Side-chain preferences of a nanobody against a bacterial DUF3224 protein

A methionine on a strand of the target, a bacterial DUF3224 domain-containing protein, lies beneath the CDR3 loop of the nanobody studied here. Its strand leads into a short loop rich in alanine, and neighbouring strands offer a mixture of hydrophobic and polar side chains.

The target sequence is: MHAHATGSFSISMTPATAPQRAGRTSLGRVLLEKVYAGDLVATAKGEMLNAVTDTQGAAGYVAMEAITGVLEGREGSFVAQHAGTMADGRQQLTIVIVPHSGTGQLTGISGTLAIRIENGQHFYDIDYSLPE

The starting nanobody is: QLQLVESGGGLVQPGGSLRLSCEASGFTFGPSIMGWYRQAPGKQRELVAFITSGGSTNYADSVKGRFTISRDNAKNTVYLQMNSLRPEDTAIYYCAKTVRLESGSFIILKQYWGKGTPVTVSS

Modelled complex:
């Protein structure tokens, strides 16, 4: 079965450690907490490693977040993996559901997520599949 | 430009108290977290405590019950009350302001730092 879920989220981001300097780049570890609303009603905890360069608008990050709750009526959990870069006014961001990370009624979930920030509000889109 | 100016460090005997202050000035965007970090000789810089703009606090385990972070938003100032000081608290203490940068689909953190204020706990 294939489906699409949408909604909003709030996020809390706190530094886990002081950043480390590597040449022209500041490397940081960040603790993430999210609350998802809409088609996904869930909480998430995770961590991000970010690299913020001395060049304005140039940065990258990776992250893992464990999401627990209800996706379109199905109770369970899964893990999302983020990898992205930005530079020169361009962004590339890939968010995938880690294979075999689903539990409960979300066992076997696979898919991708996208994030949009509009007027200071945070939105998500999930394209996912579940075994029939 | 954001400036962070720490004060209140010094030499104190074990069991004593110090109050650190950090005044922030300049223009910043987005939600921010104010915090204190410390670096002892030969060690990596570590988080001591932070406080969100909404007043939520977090402490390293090593300082819980002894240190208190607070902020005065009207003065753009964050404080660290350090009680029951130990020789292990000897370090340079740095104030930091952490802001979120949001662009398109990206949310990352950027930190701004003060120059630090030394604290020595010794008999």
């Amino acid at each position: 079965m294939h489906a699409h879920a949408t909604g909003s989220f709030s996020i809390s981001m706190t530094p886990a450690t002081a950043p480390q300097r590597a040449g022209r780049t500041s490397l940081g570890r960040v603790l993430l907490e999210k609350v998802y609303a809409g088609d996904l009603v869930a909480t998430a905890k995770g961590e991000m490693l970010n690299a913020v360069t001395d060049t304005q608008g140039a940065a990258g990050y990776v992250a893992m977040e464990a999401i627990t709750g209800v996706l379109e009526g199905r109770e369970g959990s899964f893990v999302a993996q983020h990898a992205g870069t930005m530079a020169d006014g361009r962004q590339q961001l890939t968010i995938v559901i880690v294979p075999h990370s689903g539990t409960g009624q979300l066992t076997g979930i696979s898919g991708t997520l996208a994030i949009r920030i509009e007027n200071g509000q945070h939105f998500y889109d999930i394209d996912y599949s579940l075994p029939e | 430009q954001l400036q962070l100016v720490e004060s209140g460090g010094g030499l104190v005997q074990p069991g004593g108290s110090l109050r650190l202050s950090c005044e922030a000035s300049g223009f910043t965007f987005g939600p921010s977290i104010m915090g204190w970090y410390r670096q002892a000789p030969g060690k990596q810089r570590e988080l001591v405590a932070f406080i969100t703009s909404g007043g939520s606090t977090n402490y390293a385990d090593s300082v819980k019950g002894r240190f208190t972070i607070s902020r005065d938003n009207a003065k753009n100032t964050v404080y660290l009350q350090m009680n029951s000081l130990r020789p292990e608290d000897t370090a340079i203490y740095y104030c930091a302001k952490t802001v979120r940068l949001e662009s398109g689909s990206f949310i990352i953190l950027k930190q701004y730092w003060g120059k630090g204020t030394p604290v020595t706990v010794s008999s």

All structures and binding outcomes described here come from computation, not experiment. Numbering runs sequentially along each chain and follows no antibody scheme.

In the starting model, binder Arg100, Ile107 and Leu109 gather around that methionine, Met13, while binder Phe106 covers a patch including target Tyr61 and Met86. CDR1, CDR2 and the framework meet the target between Thr14 and Pro19. Each variant is compared with the parent sequence, the best design so far, and its swaps are carried forward only if it improves on that design.

The first variant, with CDR3 swaps Glu102 to Thr, Gly104 to Val and Phe106 to Leu, is predicted to bind far more weakly than the parent sequence. The original residues supply, respectively, a hydrogen bond to target His122, a backbone hydrogen bond to target Ile117 and the aromatic cover for the patch. The variant cannot be placed reliably, so the loss cannot be traced to any one of them.

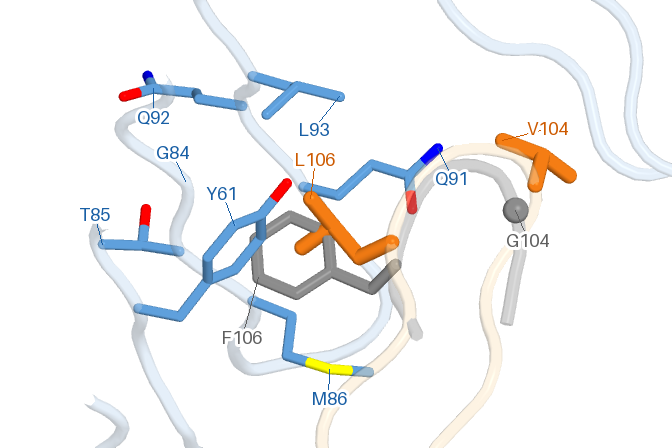
Phe106 to Leu and Gly104 to Val near target Tyr61, Met86 and Gln91, with old side chains gray, new ones orange and target residues blue. In every panel, a dashed line is a polar contact in that particular model; only those that persist from model to model count as bonds in the text.

Set against the parent sequence, Ile33 to Leu with Ile107 to Asn gives much the same computed binding. Residue 33, in CDR1, shifts from target Thr14 to Pro15. Asn107 still touches target Met13 and gains a hydrogen bond to target His122 as binder Glu102 loses its own, perhaps an even exchange.

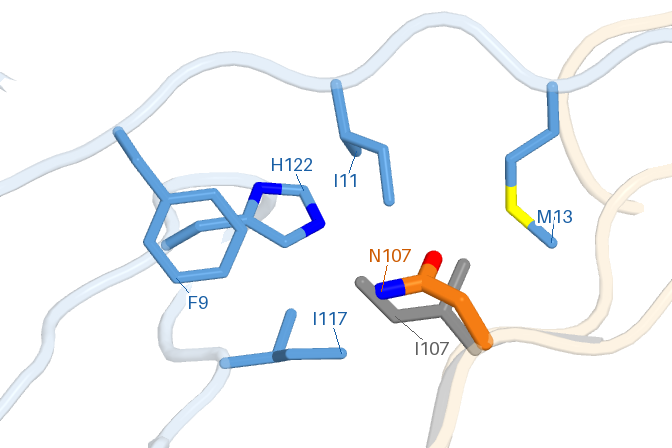
Ile107 to Asn beside target Met13, Ile117 and His122.

With Glu102 to Leu and Ile108 to Val, the model suggests the nanobody may well bind as before. Ile108 only grazes the target strands, whereas valine settles against their Met48, Asn50, Val52, Ala59 and Tyr61. Leu102 gives up target His122 and scarcely reaches Ile117, so a gain and a loss may cancel.

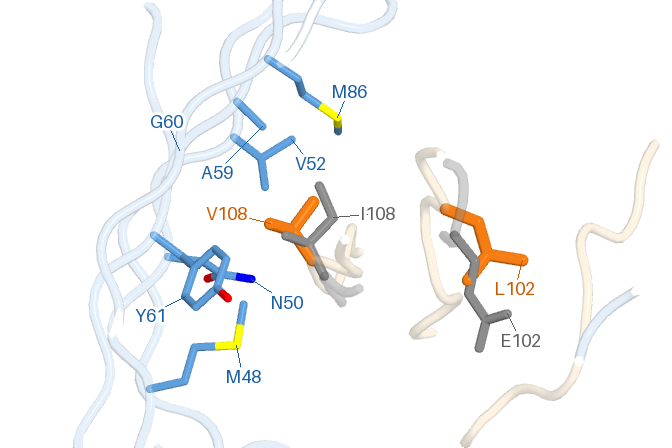
Ile108 to Val and Glu102 to Leu, with target Met48, Asn50, Val52 and Tyr61.

Put simply, Arg100 to Tyr, Gly104 to His and Ile107 to Leu make the predicted hold much looser. Arg100 ordinarily donates a hydrogen bond to the backbone of target Ile11 while lying along Met13, which a rigid ring may struggle to reproduce. No dependable complex emerges to separate this from the other swaps.

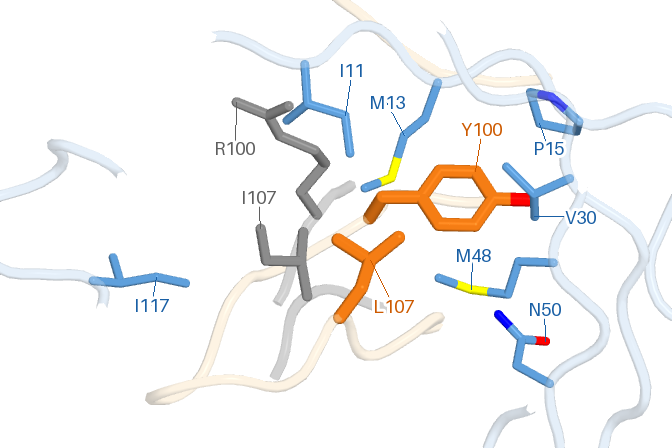
Ile107 to Leu and Arg100 to Tyr near target Ile11, Met13 and Ile117.

Thr98 to Asp with Ser103 to Gly appears to impair modelled binding severely. In the parent sequence, Thr98 rests on target Pro15 and Ser103 hydrogen-bonds to target Gln91. A charge beside the proline or a more flexible CDR3 could be responsible, but the variant's position is too uncertain to tell.

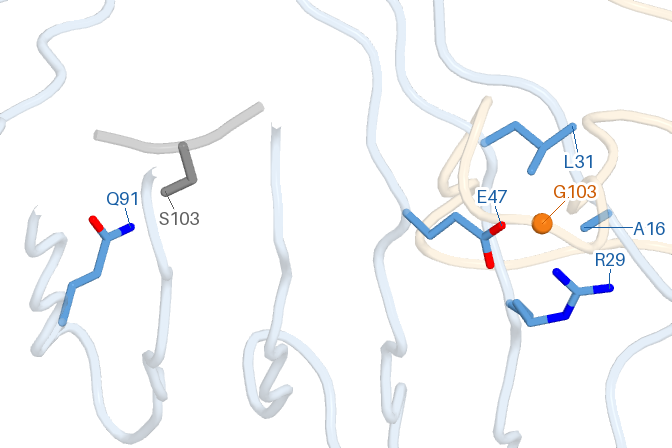
Ser103 to Gly, laid onto the earlier design's pose, with target residues including Gln91.

The variant with Thr98 to Phe, Ile108 to Asp and Leu109 to Ala probably binds far less strongly, according to a calculation that finds no convincing arrangement. Leu109 normally spans target Met13, Thr14, Pro15 and Val30. Alanine cannot fill that space, and Asp108 would bring charge to a largely nonpolar surface, so either could be costly.

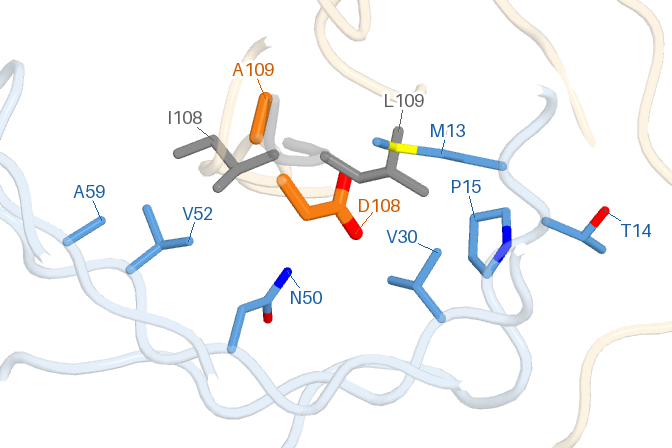
Ile108 to Asp and Leu109 to Ala near target Met13, Pro15, Val30 and Val52.

Evaluated alone, Ser103 to Tyr is predicted to bind about as strongly as the parent sequence. The side-chain hydrogen bond to target Gln91 disappears, the backbone one survives, and the ring leans on target Met86. The serine hydroxyl therefore seems replaceable.

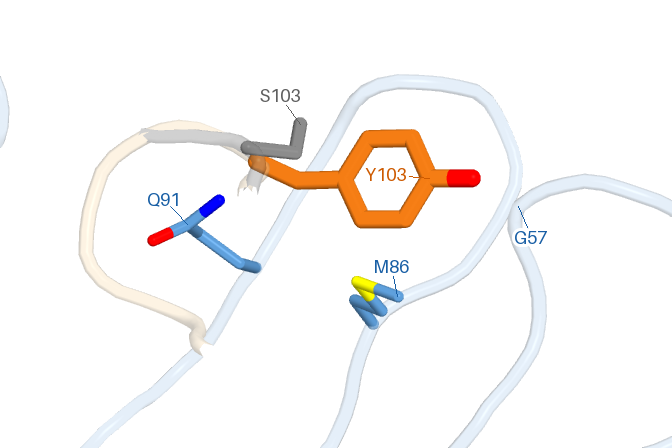
Ser103 to Tyr beside target Gly57, Met86 and Gln91.

When Ile33 to Leu, Ile108 to Glu and Leu109 to Tyr are set against the parent sequence, computed binding is greatly inferior, with no trustworthy placement. Since Leu33 is tolerated in an earlier variant, suspicion falls on another acid at 108 and on a bulky ring where leucine meets target Met13 and Pro15.

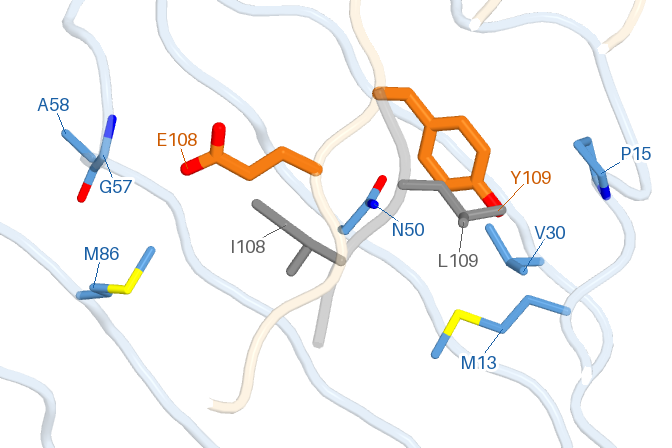
Leu109 to Tyr and Ile108 to Glu near target Met13, Pro15, Val30 and Asn50.

With Ile108 to Val alone, the nanobody is expected to bind more avidly, and this becomes the parent sequence. Valine keeps the branched, hydrophobic shape but is one carbon smaller, which apparently lets it seat against target Asn50, Val52 and Tyr61. Elsewhere, framework Gln44 gains a hydrogen bond to target Gln20, and binder Thr98 eases off target Pro15. The result implies that Leu102 masks this benefit in the earlier pairing.

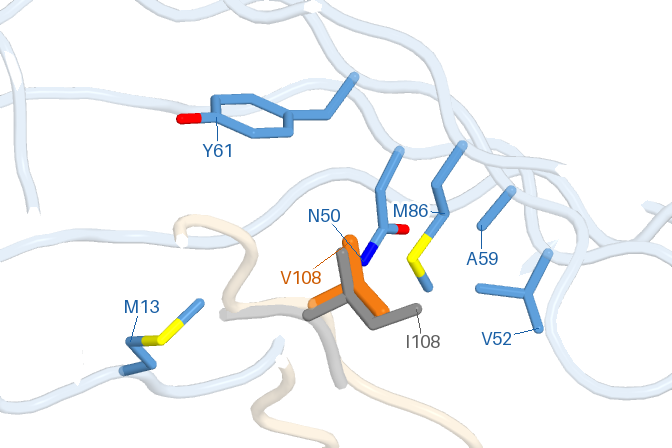
Ile108 to Val among target Asn50, Val52 and Tyr61.

Thr98 to Phe and Ile107 to Ser together make the modelled binder stick more tightly, and both are carried forward. Phenylalanine restores firm contact with target Pro15, plausibly because aromatic faces pair well with proline rings. Serine keeps target Met13 but lets go of Ile11 and Ile117. Neither swap is tested alone, so the credit belongs to the pair.

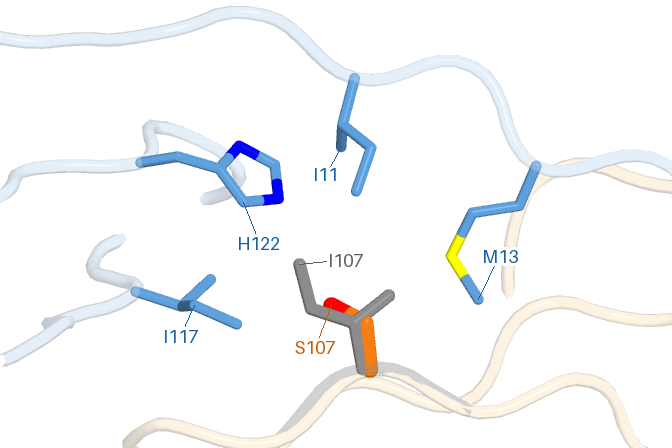
Ile107 to Ser beside target Ile11, Met13 and Ile117.

Phe98 to Asn, Ser103 to Ile and Leu109 to Pro appear to damage predicted binding heavily, leaving no reliable complex. The swaps remove both the ring and the leucine that lie against target Pro15, and a proline may also distort the CDR3 backbone.

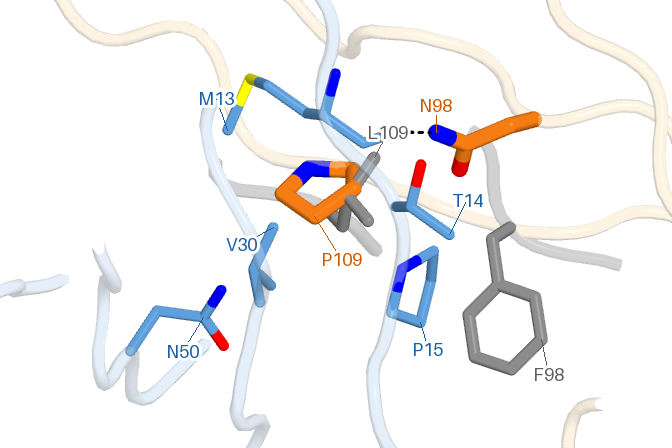
Leu109 to Pro and Phe98 to Asn near target Met13, Pro15 and Val30.

The Glu102 to Tyr variant probably binds much less strongly, by the model's estimate. Tyrosine stays on target Ile117 but loses the hydrogen bond to His122, and binder Ser107 leaves target Met13. Earlier variants lose that bond without such a penalty, so the ring's bulk may be the greater problem.

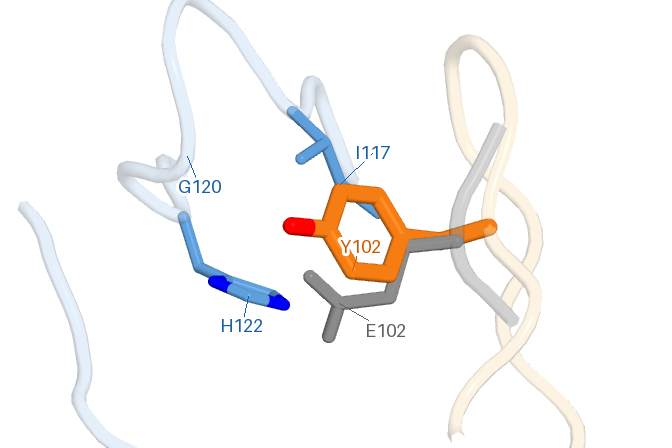
Glu102 to Tyr beside target Ile117, Gly120 and His122.

Evaluated together, Phe50 to His, Gly104 to Phe and Ser107 to Ile give weaker predicted binding than the parent sequence. Residue 50, in CDR2, moves from target Thr14 to Pro15. Phe104 keeps the backbone bond to target Ile117 and touches Gln91, while Ile107 reaches target Phe9, Met13 and Ile117. These added contacts do not explain the decline.

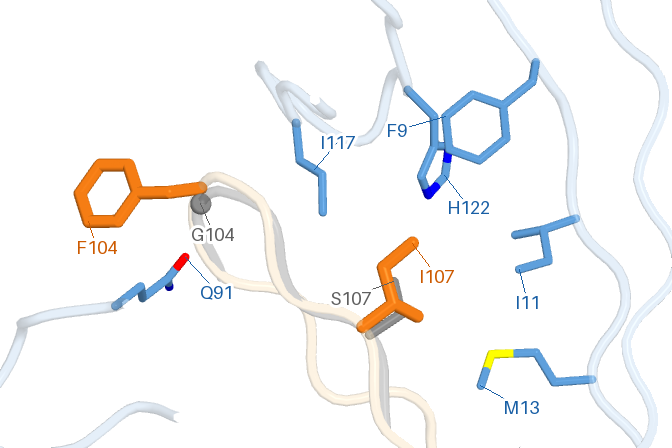
Ser107 to Ile and Gly104 to Phe near target Phe9, Met13, Gln91 and Ile117.

Compared with the parent sequence, Ser105 to Lys, Val108 to Tyr and Gln111 to Leu prove far inferior in computed binding. Lys105 lacks serine's side-chain bond to target Gln91 and moves from target Ile115 to Leu93. Tyr108 leaves target Asn50 and Tyr61 for Met86, suggesting it is too large for valine's place. Residue 111 remains on target Pro19.

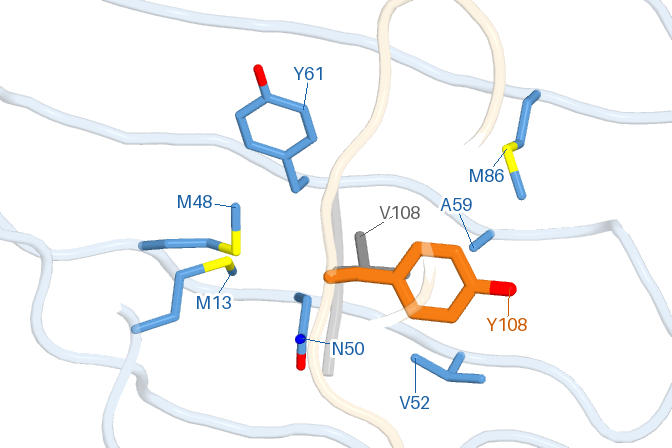
Val108 to Tyr among target Asn50, Val52, Tyr61 and Met86.

With Ser32 to Asp, Glu102 to Asp and Gln111 to Asp, the nanobody is predicted to bind more avidly, and all three enter the parent sequence. Asp111 stays against target Pro19 and adds a hydrogen bond to target Ser26, whose hydroxyl is a natural partner for a carboxylate. Asp102 keeps target Ile117 without bonding to His122, and Asp32, in CDR1, makes no lasting contact. The new bond is a plausible cause, though it is not isolated.

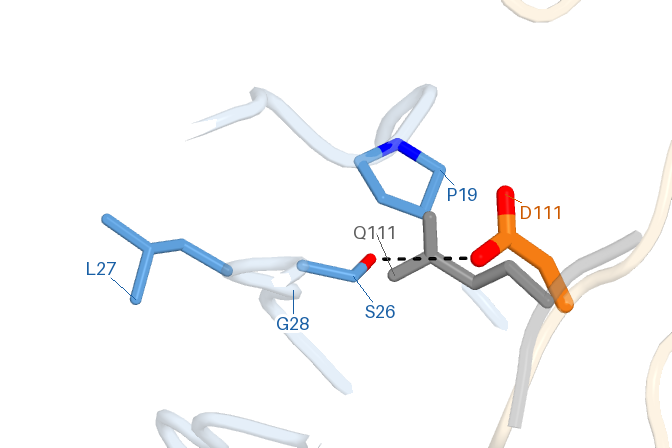
Gln111 to Asp beside target Pro19 and Ser26.

Put simply, Phe50 to Tyr, Ser107 to Gly and Lys110 to Asp greatly loosen the modelled grip. Tyr50 loses target Thr14, Gly107 only brushes target Met13, and binder Val108 slips off target Met48. Residue 110 still touches target Val52, although its charge is reversed. Thinner packing and altered charge could both contribute.

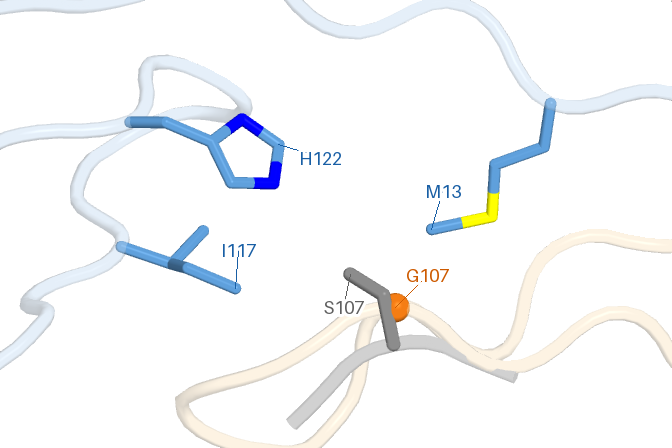
Ser107 to Gly near target Met13, Ile117 and His122.

Phe98 to Tyr with Arg100 to Gly appears to weaken computed binding sharply, and the nanobody finds no settled position. Tyrosine preserves a ring that could face target Pro15 and Pro19, whereas glycine removes the entire side chain that reaches target Ile11 and Met13. The loss of arginine is thus the likelier cause.

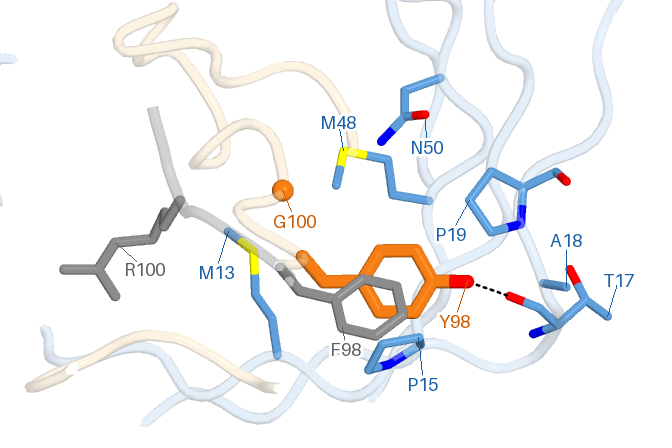
Phe98 to Tyr and Arg100 to Gly near target Met13, Pro15 and Pro19.

The variant with Ser103 to Leu, Phe106 to Val and Ser107 to Leu probably binds about as strongly, by prediction, and is not retained. Val106 covers the same target patch as phenylalanine, Leu103 adds target Gly57, and Leu107 exchanges target Met13 for Ile11, Ile117 and His122. New hydrogen bonds to target His122 and Ile115 may offset the loss of binder Gly104's backbone bond.

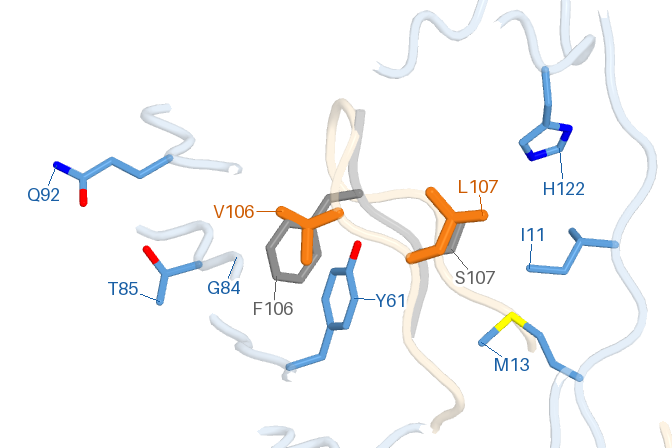
Phe106 to Val and Ser107 to Leu near target Ile11, Tyr61, Thr85 and His122.

The best design overall carries Ser32 to Asp, Thr98 to Phe, Glu102 to Asp, Ile107 to Ser, Ile108 to Val and Gln111 to Asp. Its interface is modelled with confidence, and its predicted binding is far better than that of the starting nanobody.

Its sequence is: QLQLVESGGGLVQPGGSLRLSCEASGFTFGPDIMGWYRQAPGKQRELVAFITSGGSTNYADSVKGRFTISRDNAKNTVYLQMNSLRPEDTAIYYCAKFVRLDSGSFSVLKDYWGKGTPVTVSS

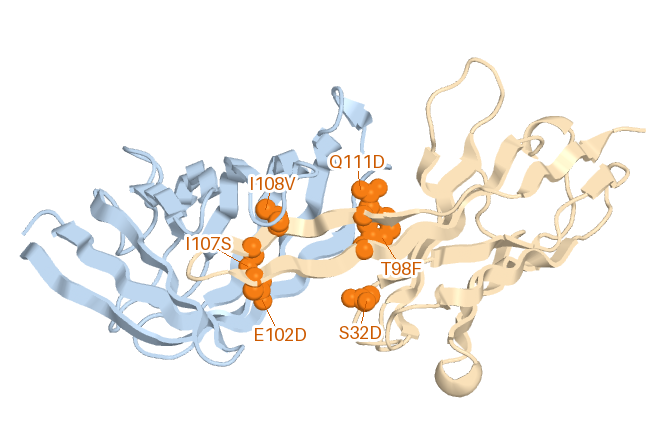
The final complex, with the target pale blue, the binder pale orange and the side chains that differ from the start as orange spheres.

The predictions favor a binder whose CDR3 fits closely against the target strands. The clearest preference is for a small, branched hydrophobe at binder position 108, where valine sits over target Asn50 and Val52. They also favor keeping Leu109 against target Met13, Pro15 and Val30, and Arg100 bonded to the backbone of target Ile11. Every variant replacing either fares much worse, though always alongside other swaps. Phenylalanine at 98 against target Pro15 and Pro19, serine at 107 against target Met13, and aspartate at 111 beside target Ser26 are likewise supported only in combination.

Binder position 106 seems suited to a hydrophobic side chain over target Tyr61 and Met86, not necessarily an aromatic one, and positions 103 and 107 accept varied chemistry. Glycine remains the safest choice at 104, and an acidic residue at 102. The predictions disfavor tyrosine at 102 and, on the weaker evidence of combined swaps, acids or a large ring at 108.